Edits to an antibody Fv directed against a thioredoxin family protein

The target was a thioredoxin family protein, or possibly one domain of it, from the Bacteroidota/Chlorobiota group. The site consisted mostly of loops, flanked by helix and strand residues. All structures and effects on binding were predicted computationally, not measured.

Target sequence: MDVLIIATKDCSHRPILEKKMKEMDVEYTVKYVEDDPETMRKYQIRNSPNLVVNEELVFSPSPDRSLPSDEELKNFINRED

Starting Fv sequence: VH: EVQLVESGGGLVQPGGSLRLSCAASGFTVSNTEMSWVRQAPGKGLEWVATIRSRGGKTYYLDSVKGRFTISRDSSKNTLYLQMNSLRAEDTAVYYCAPYLSVSTLYWGQGTLVTVSS VL: DIQMTQSPSSLSASVGDRVTITCKASQNIEVFLAWYQQKPGKAPKTLIYLASRLETGVPSRFSGSGSGTDFTLTISSLQPEDFATYFCLQDEYEPLTFGQGTKVEIK

A model of the two together, with the target as the first chain:
């Protein structure tokens, strides 16, 4: 299972998402919007933070919500490989 | 190469309808975030609507909600803006604007919509 | 909704001048700001994305800076082709919002 967080370097919500991954004992990588134009293009990223699981973008922020809920996170992580 | 051809503008009376089209080549409309942005004569730029790539969720400027519908047709690689109940304040050049690179809009040439008695 | 306040609304400058245009966001938009140039009768053209990144083919005399709420576009040495209207755009969240524009005119 590949978990990728895509965020800006100064994102205030990225550390919260990382903390939740660590609490769930999930290995993850971080790629930064500022540093990785190929990843941004691949997933069409234009905000922060985003969550990719097994090369599928499962969460991007919307006007109403900056982070996924804990239940949504569990569902994303417990998906079939 | 990327090409965007907006069409469907014209003169229409208040209360009328128009459908704008943006025929695209060089990228796939159905998995690309795209917006309509308008510019009234001699005025600034105003965002009208977006269709996001993921899930196809749509967002609208408050003043056009319920009157305008953004949509796309993957078989024709075309973005649409259905405009109903048109008002004089909707008079503008309408640009088709996809996000093709990191956080940057590309812009078509625009199509003029004139709403006048 | 995020309001973008752009200043000045217009300015007059001579070839070779350094020009500075600012945008202020009503809330933190991190680096999700772009600058566009528009000439009369033409569609806008991207200059700067992610607050400070130069779009391909844009001359290096253009630069962008800032993050959070305060952003600046600088033209280090104005050229004849730079007389145009400039807009900032925040695009972090819908509604996408533009500054009202800055018209740069020849003195």
């Amino acid at each position: 299972m590949d978990v990728l967080i895509i965020a800006t370097k100064d994102c205030s919500h990225r550390p919260i998402l990382e903390k939740k991954m660590k609490e769930m004992d999930v290995e993850y990588t971080v790629k930064y919007v500022e540093d990785d134009p190929e990843t941004m293009r691949k997933y069409q990223i234009r905000n922060s933070p985003n969550l990719v699981v097994n090369e599928e973008l499962v969460f991007s922020p919307s006007p109403d919500r900056s982070l996924p809920s804990d239940e949504e996170l569990k569902n994303f992580i417990n998906r079939e490989d | 190469e990327v090409q965007l051809v907006e069409s469907g503008g014209g003169l229409v009376q208040p209360g009328g309808s128009l459908r704008l089209s943006c025929a695209a080549s060089g990228f796939t409309v159905s998995n690309t975030e795209m917006s309509w942005v308008r510019q009234a004569p001699g005025k600034g730029l105003e965002w009208v609507a977006t269709i996001r790539s993921r899930g196809g969720k749509t967002y609208y400027l408050d003043s056009v909600k319920g009157r305008f519908t953004i949509s796309r047709d993957s078989s024709k690689n075309t973005l649409y803006l259905q405009m109903n109940s048109l008002r004089a304040e909707d008079t503008a050049v309408y640009y088709c604007a996809p996000y093709l690179s990191v956080s940057t809009l590309y812009w078509g040439q625009g199509t003029l919509v004139t709403v006048s008695s | 909704d995020i309001q973008m306040t752009q200043s000045p609304s217009s300015l007059s400058a001579s070839v070779g001048d350094r020009v500075t245009i600012t945008c202020k966001a009503s809330q933190n938009i991190e680096v999700f700001l772009a600058w566009y140039q528009q000439k009369p009768g033409k569609a806008p053209k991207t200059l700067i994305y992610l607050a400070s990144r130069l779009e391909t083919g844009v001359p290096s005399r253009f630069s962008g800076s800032g993050s959070g709420t305060d952003f600046t576009l600088t033209i280090s040495s104005l050229q004849p082709e730079d007389f145009a209207t400039y807009f900032c755009l925040q695009d972090e969240y819908e509604p996408l919002t533009f500054g009202q524009g800055t018209k740069v005119e020849i003195k």

Numbering is sequential along each chain. Binder residues are marked HC (heavy chain) or LC (light chain), and unmarked residues belong to the target. The site included Thr8, Val33 and Glu34, the helical Pro37, Met40 and Arg41, the Gln44–Ser48 loop and the Leu57–Pro63 stretch. Each round edited the best design so far, called the template.

Round 1 tested HC Ser53→Leu + HC Tyr59→Phe in CDR-H2. The serine hydrogen-bonded to Gln44, and the tyrosine lay against Pro63. Against the template, the pair was a predicted tie on binding and was not kept. The leucine only grazed Gln44, while the phenylalanine contacted Ser62 and Pro63. Either both hydroxyls were dispensable or the changes offset each other.

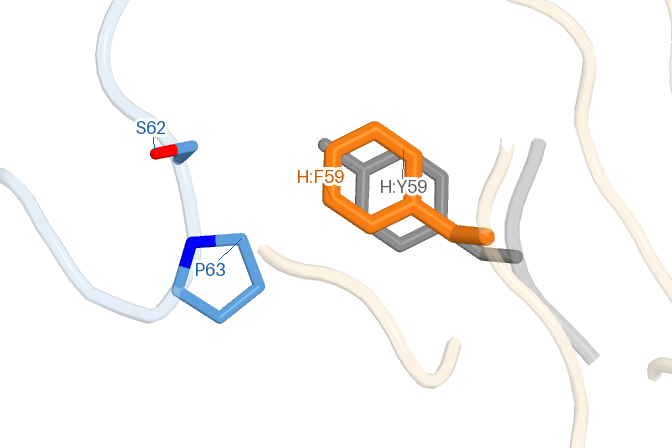
HC Tyr59→Phe near Ser62 and Pro63, with the old side chain in gray, the new one in orange and target residues in blue. Here and below, any dashes link polar atoms that lie close in one sampled model; the text follows the consensus of the predictions, so the two can differ.

Round 2 tested LC Glu92→Phe in CDR-L3, where the glutamate's backbone hydrogen-bonded to Asn47. The edit was computed to be a non-event for binding, and the template stood. The backbone bond survived, the ring settled against Asn47 and LC Asp91 packed against Arg46. However, HC Arg52 and HC Tyr59 lost hold of Pro61 and Pro63, respectively, which may have cancelled any benefit.

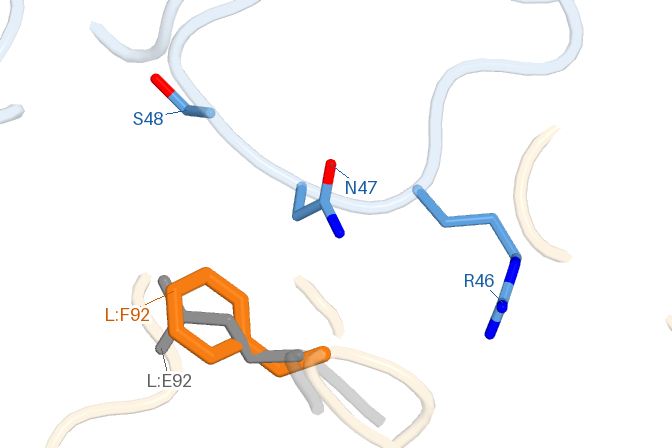
LC Glu92→Phe beside Arg46, Asn47 and Ser48.

Round 3 combined HC Arg52→Lys + LC Val31→Ser + LC Leu50→Ala. The arginine, in CDR-H2, bonded to the Pro61 backbone and sat near the like-charged Arg46. The CDR-L1 valine skimmed Thr8 and Glu34, and the CDR-L2 leucine rested on Val33. The set greatly weakened predicted binding and was discarded. No reliable complex emerged. Trimming two nonpolar side chains may have cost packing, but the lysine's share could not be separated.

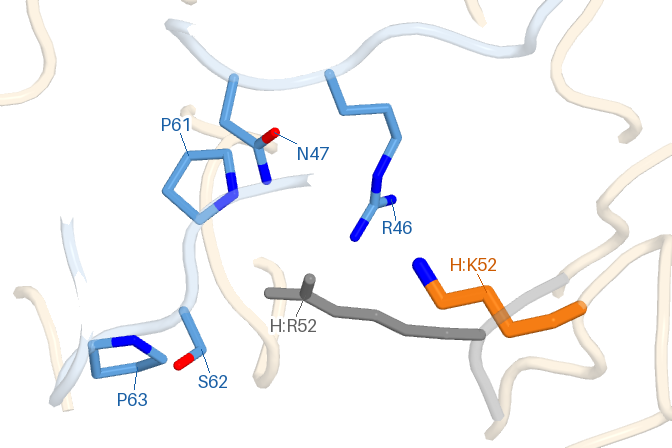
HC Arg52→Lys with Arg46, Asn47 and Pro61–Pro63.

Round 4 tested LC Val31→Ile + LC Asp91→Gln. The valine made only marginal contact with Thr8 and Glu34, and the aspartate, in CDR-L3, bonded to Arg46 through its backbone. By the model's reckoning, this variant was a stronger binder, and it became the template. The isoleucine packed against Thr8 and Glu34, and the glutamine kept the backbone bond. HC Tyr99 gained contact with Gln44 and a hydrogen bond to the Ile45 backbone, while HC Arg52 and HC Tyr59 released Pro61 and Pro63. The extra carbon at LC 31 plausibly filled a gap, although neither edit was tested alone.

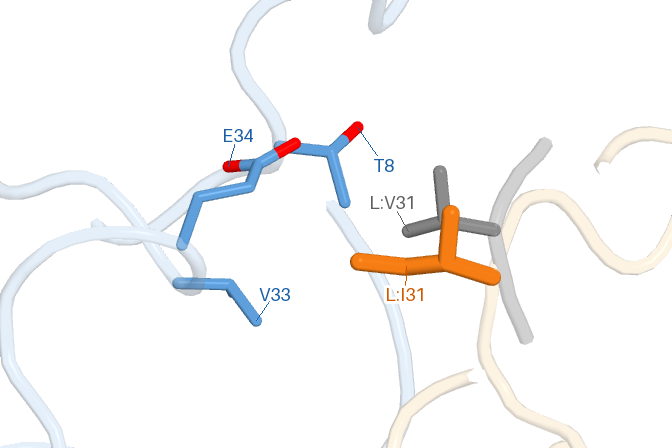
LC Val31→Ile beside Thr8, Val33 and Glu34.

Round 5 tested LC Phe32→Ile in CDR-L1. The ring lay against Thr8, Val33, Arg46, Asn47 and Ser48. The binder with this edit was predicted to underperform the template by a wide margin and was dropped. Its placement on the target was uncertain. A shorter, branched side chain probably could not span the surface covered by the flat ring, suggesting that hydrophobicity alone was insufficient.

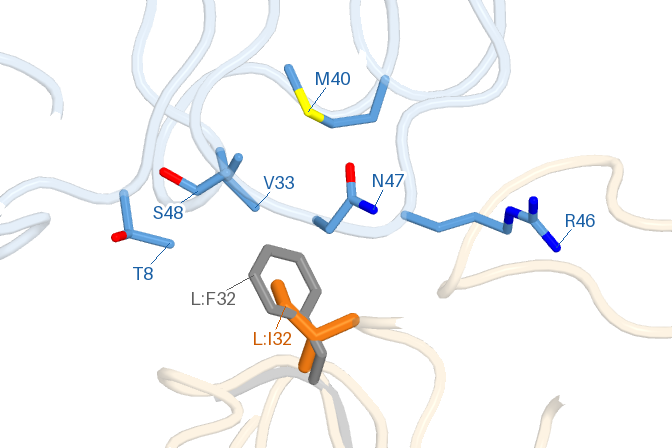
LC Phe32→Ile among Thr8, Val33, Met40 and Arg46–Ser48.

Round 6 combined HC Asn31→Gly + LC Glu30→Gln + LC Tyr93→Asp. The CDR-H1 asparagine made a backbone hydrogen bond to Gln44, the CDR-L1 glutamate bonded to Thr8, and the CDR-L3 tyrosine covered Pro61, Ser62 and Pro63. The combination was strongly unfavorable for modelled binding and was not kept. The Fv could not be positioned with confidence. Aromatic rings pack well on prolines, so a small carboxylate may have suited that surface poorly, though the other edits could also have contributed.

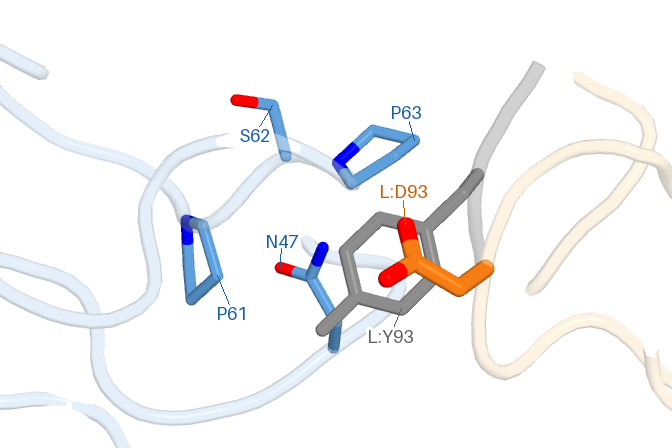
LC Tyr93→Asp near Asn47 and Pro61–Pro63.

Round 7 tested LC Phe32→Met + LC Arg53→Tyr. The phenylalanine bridged Thr8, Val33 and Arg46–Ser48, while the CDR-L2 arginine lay along Glu34 and bonded to its backbone. Against the template, the pair lost heavily on predicted binding and was set aside. No trustworthy arrangement was obtained. As in round 5, removing the ring may have sufficed, but a positive charge beside the acidic Glu34 was also lost.

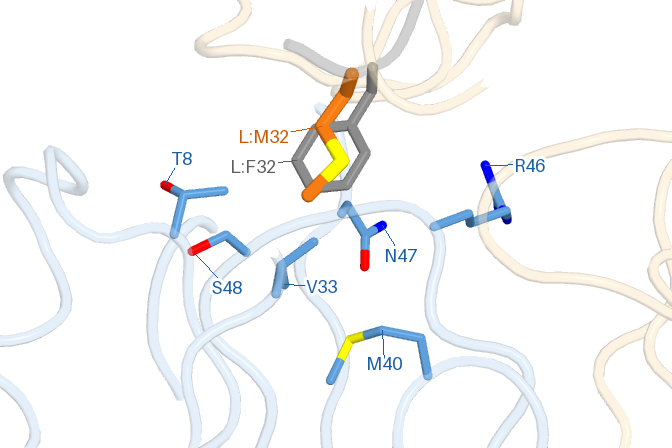
LC Phe32→Met with Thr8, Val33, Met40 and Arg46–Ser48.

Round 8 tested HC Arg52→Ile. In the current template, this arginine's only notable interaction was its proximity to the like-charged Arg46. The edit was a computed loss for binding, so the arginine stayed. The isoleucine made no consistent contact with the target. Removing an apparent repulsion thus did not help, and the contacts did not explain why.

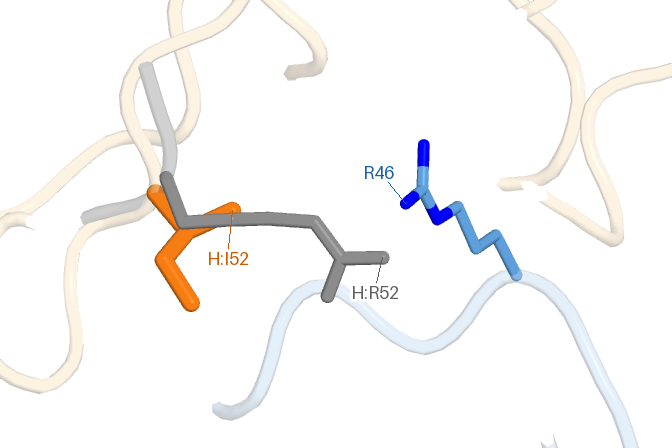
HC Arg52→Ile relative to Arg46.

Round 9 tested LC Ile31→Asn, replacing a side chain that packed against Thr8 and Glu34. The edit weakened predicted binding and was not adopted. The asparagine hydrogen-bonded to Glu34, and the backbones of HC Tyr99 and HC Leu100 gained bonds to Gln44 and Arg41, respectively, while LC Tyr93 left Pro61. Nonpolar packing here seemed worth more than the new hydrogen bonds, perhaps because polar groups must shed water to form them.

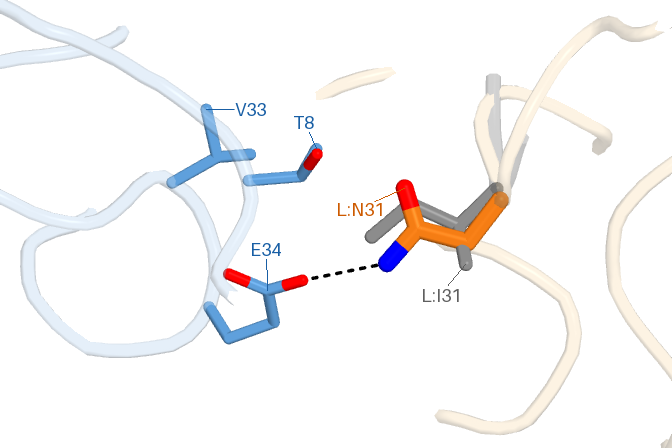
LC Ile31→Asn beside Thr8, Val33 and Glu34.

Round 10 combined HC Tyr99→Phe + HC Ser103→Lys + LC Phe32→Lys. In CDR-H3, the tyrosine contacted Gln44 and Arg46 and bonded to the Ile45 backbone, and the serine brushed Met40, Ile45 and Arg46. The phenylalanine still joined Thr8 and Val33 to Arg46–Ser48. By the model's reckoning, the variant was a much weaker binder, and the template was unchanged. Its binding geometry was unresolved. Possible causes included the missing LC 32 ring, the lost tyrosine hydroxyl and two new positive charges near Arg46.

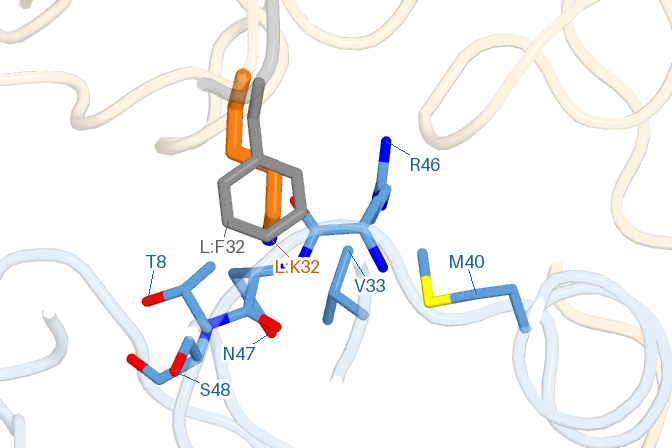
LC Phe32→Lys, superimposed on the template's pose, with Thr8, Val33, Met40 and Arg46–Ser48.

Round 11 combined HC Val102→Tyr + HC Ser103→Gly + LC Glu92→Ser. The CDR-H3 valine rested on Pro37, Met40 and Arg41, and the neighboring serine lightly touched Met40, Ile45 and Arg46. The glutamate lay against Asn47 and bonded to it through the backbone. The binder with these edits was predicted to outbind the template and replaced it. The tyrosine packed against Pro37 and Arg41, and the glycine just reached Met40. LC Ser92 kept the Asn47 bond and added one to the Arg46 backbone, while LC Tyr93 lost contact with Pro61. A broader side chain on the helix and the new hydrogen bond may both have helped, but no edit was isolated.

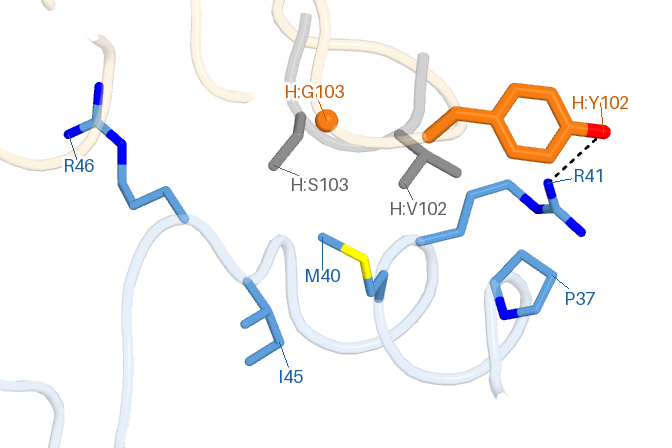
HC Val102→Tyr + HC Ser103→Gly with Pro37, Met40, Arg41, Ile45 and Arg46.

Round 12 tested LC Leu50→Trp, where the leucine now contacted both Val33 and Met40. The edit was unfavorable for computed binding and was discarded. The tryptophan retained both contacts and also reached Pro37, so lost packing did not account for the result. The bulky indole may have crowded a patch already shared with HC Tyr102.

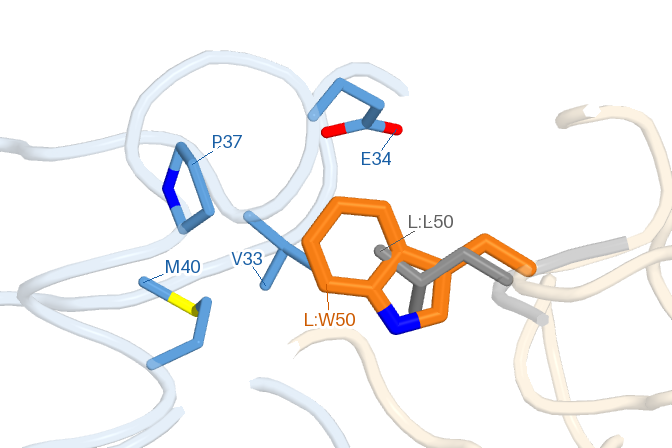
LC Leu50→Trp near Val33, Glu34, Pro37 and Met40.

Round 13 tested HC Arg54→Trp in CDR-H2, where the arginine only skirted Tyr43 and Leu57. Against the template, the edit was a predicted tie on binding and was not carried forward. The tryptophan found no lasting contact. This position probably lay too near the rim to matter much.

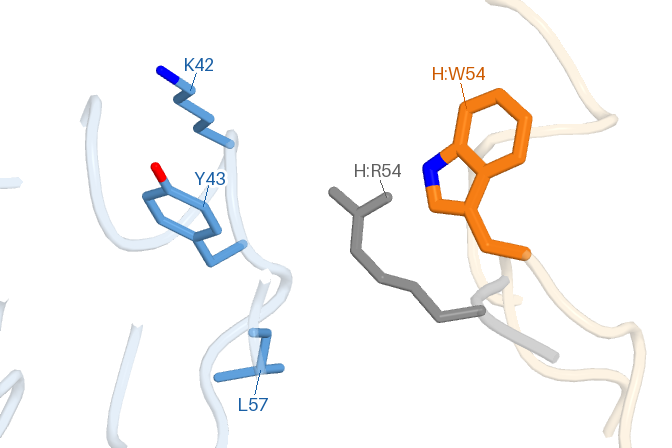
HC Arg54→Trp relative to Lys42, Tyr43 and Leu57.

Round 14 combined HC Tyr102→Leu + LC Ile31→Val + LC Arg53→Asn. The tyrosine covered Pro37 and Arg41, the isoleucine met Thr8 and Glu34, and the arginine lay along Glu34 and bonded to its backbone. The set was a large modelled loss for binding and was dropped. The leucine held only Pro37, the valine grazed Thr8, Val33 and Glu34, and the asparagine had no stable partner. All three smaller side chains gave up contact, so the loss may have been cumulative.

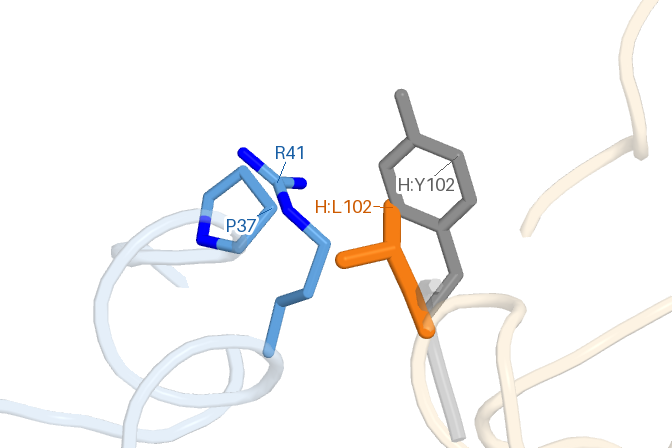
HC Tyr102→Leu beside Pro37 and Arg41.

Round 15 tested HC Glu33→Asp in CDR-H1. The glutamate packed against Arg46, formed a salt bridge with it and made a backbone hydrogen bond to Gln44. The edit strengthened predicted binding and entered the template. The aspartate preserved both polar interactions but packed against Gln44 instead of Arg46. The shorter acid may have made the same salt bridge with less flexibility to give up.

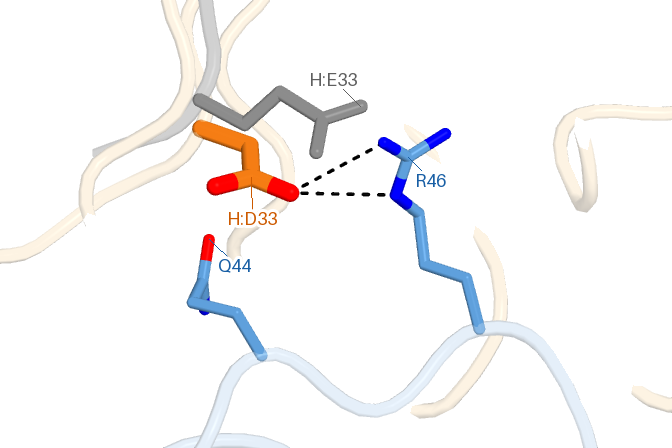
HC Glu33→Asp with Gln44 and Arg46.

The best design overall carried HC Glu33→Asp + HC Val102→Tyr + HC Ser103→Gly + LC Val31→Ile + LC Asp91→Gln + LC Glu92→Ser. It was predicted to bind far better than the starting Fv, with a confidently modelled interface. In this complex, HC Tyr102 lay against Pro37 and Met40 and bonded to the Glu34 backbone, and HC Thr32 bonded to Arg41.

Final Fv sequence: VH: EVQLVESGGGLVQPGGSLRLSCAASGFTVSNTDMSWVRQAPGKGLEWVATIRSRGGKTYYLDSVKGRFTISRDSSKNTLYLQMNSLRAEDTAVYYCAPYLSYGTLYWGQGTLVTVSS VL: DIQMTQSPSSLSASVGDRVTITCKASQNIEIFLAWYQQKPGKAPKTLIYLASRLETGVPSRFSGSGSGTDFTLTISSLQPEDFATYFCLQQSYEPLTFGQGTKVEIK

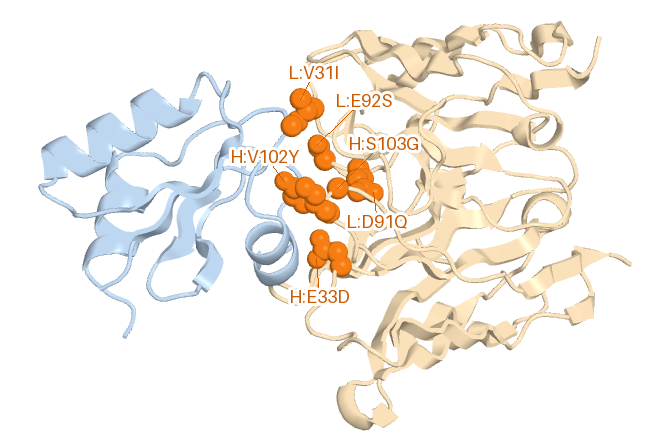
The final complex, with the target in pale blue, the binder in pale orange and side chains that differ from the start as orange spheres.

Overall, the predictions favored a binder that enclosed the Gln44–Ser48 loop. Arg46 was met by acids at HC 33, preferably aspartate, and LC 94, and the loop took hydrogen bonds from HC Tyr99, LC Ser92 and the LC Gln91 backbone. Phenylalanine at LC 32 appeared central, since every variant lacking it fared far worse. Around it, the predictions favored nonpolar side chains of moderate size, with isoleucine at LC 31 on Thr8 and Glu34 and leucine at LC 50 on Val33 and Met40. Support for tyrosine at HC 102 on the helix, tyrosine at LC 93 near Pro63 and arginine at LC 53 along Glu34 came only from combined edits. The predictions disfavored a polar asparagine at LC 31, a bulky tryptophan at LC 50 and replacing HC Arg52 with isoleucine to relieve its apparent repulsion, while aromatic rings at HC 54 or LC 92 brought no computed gain.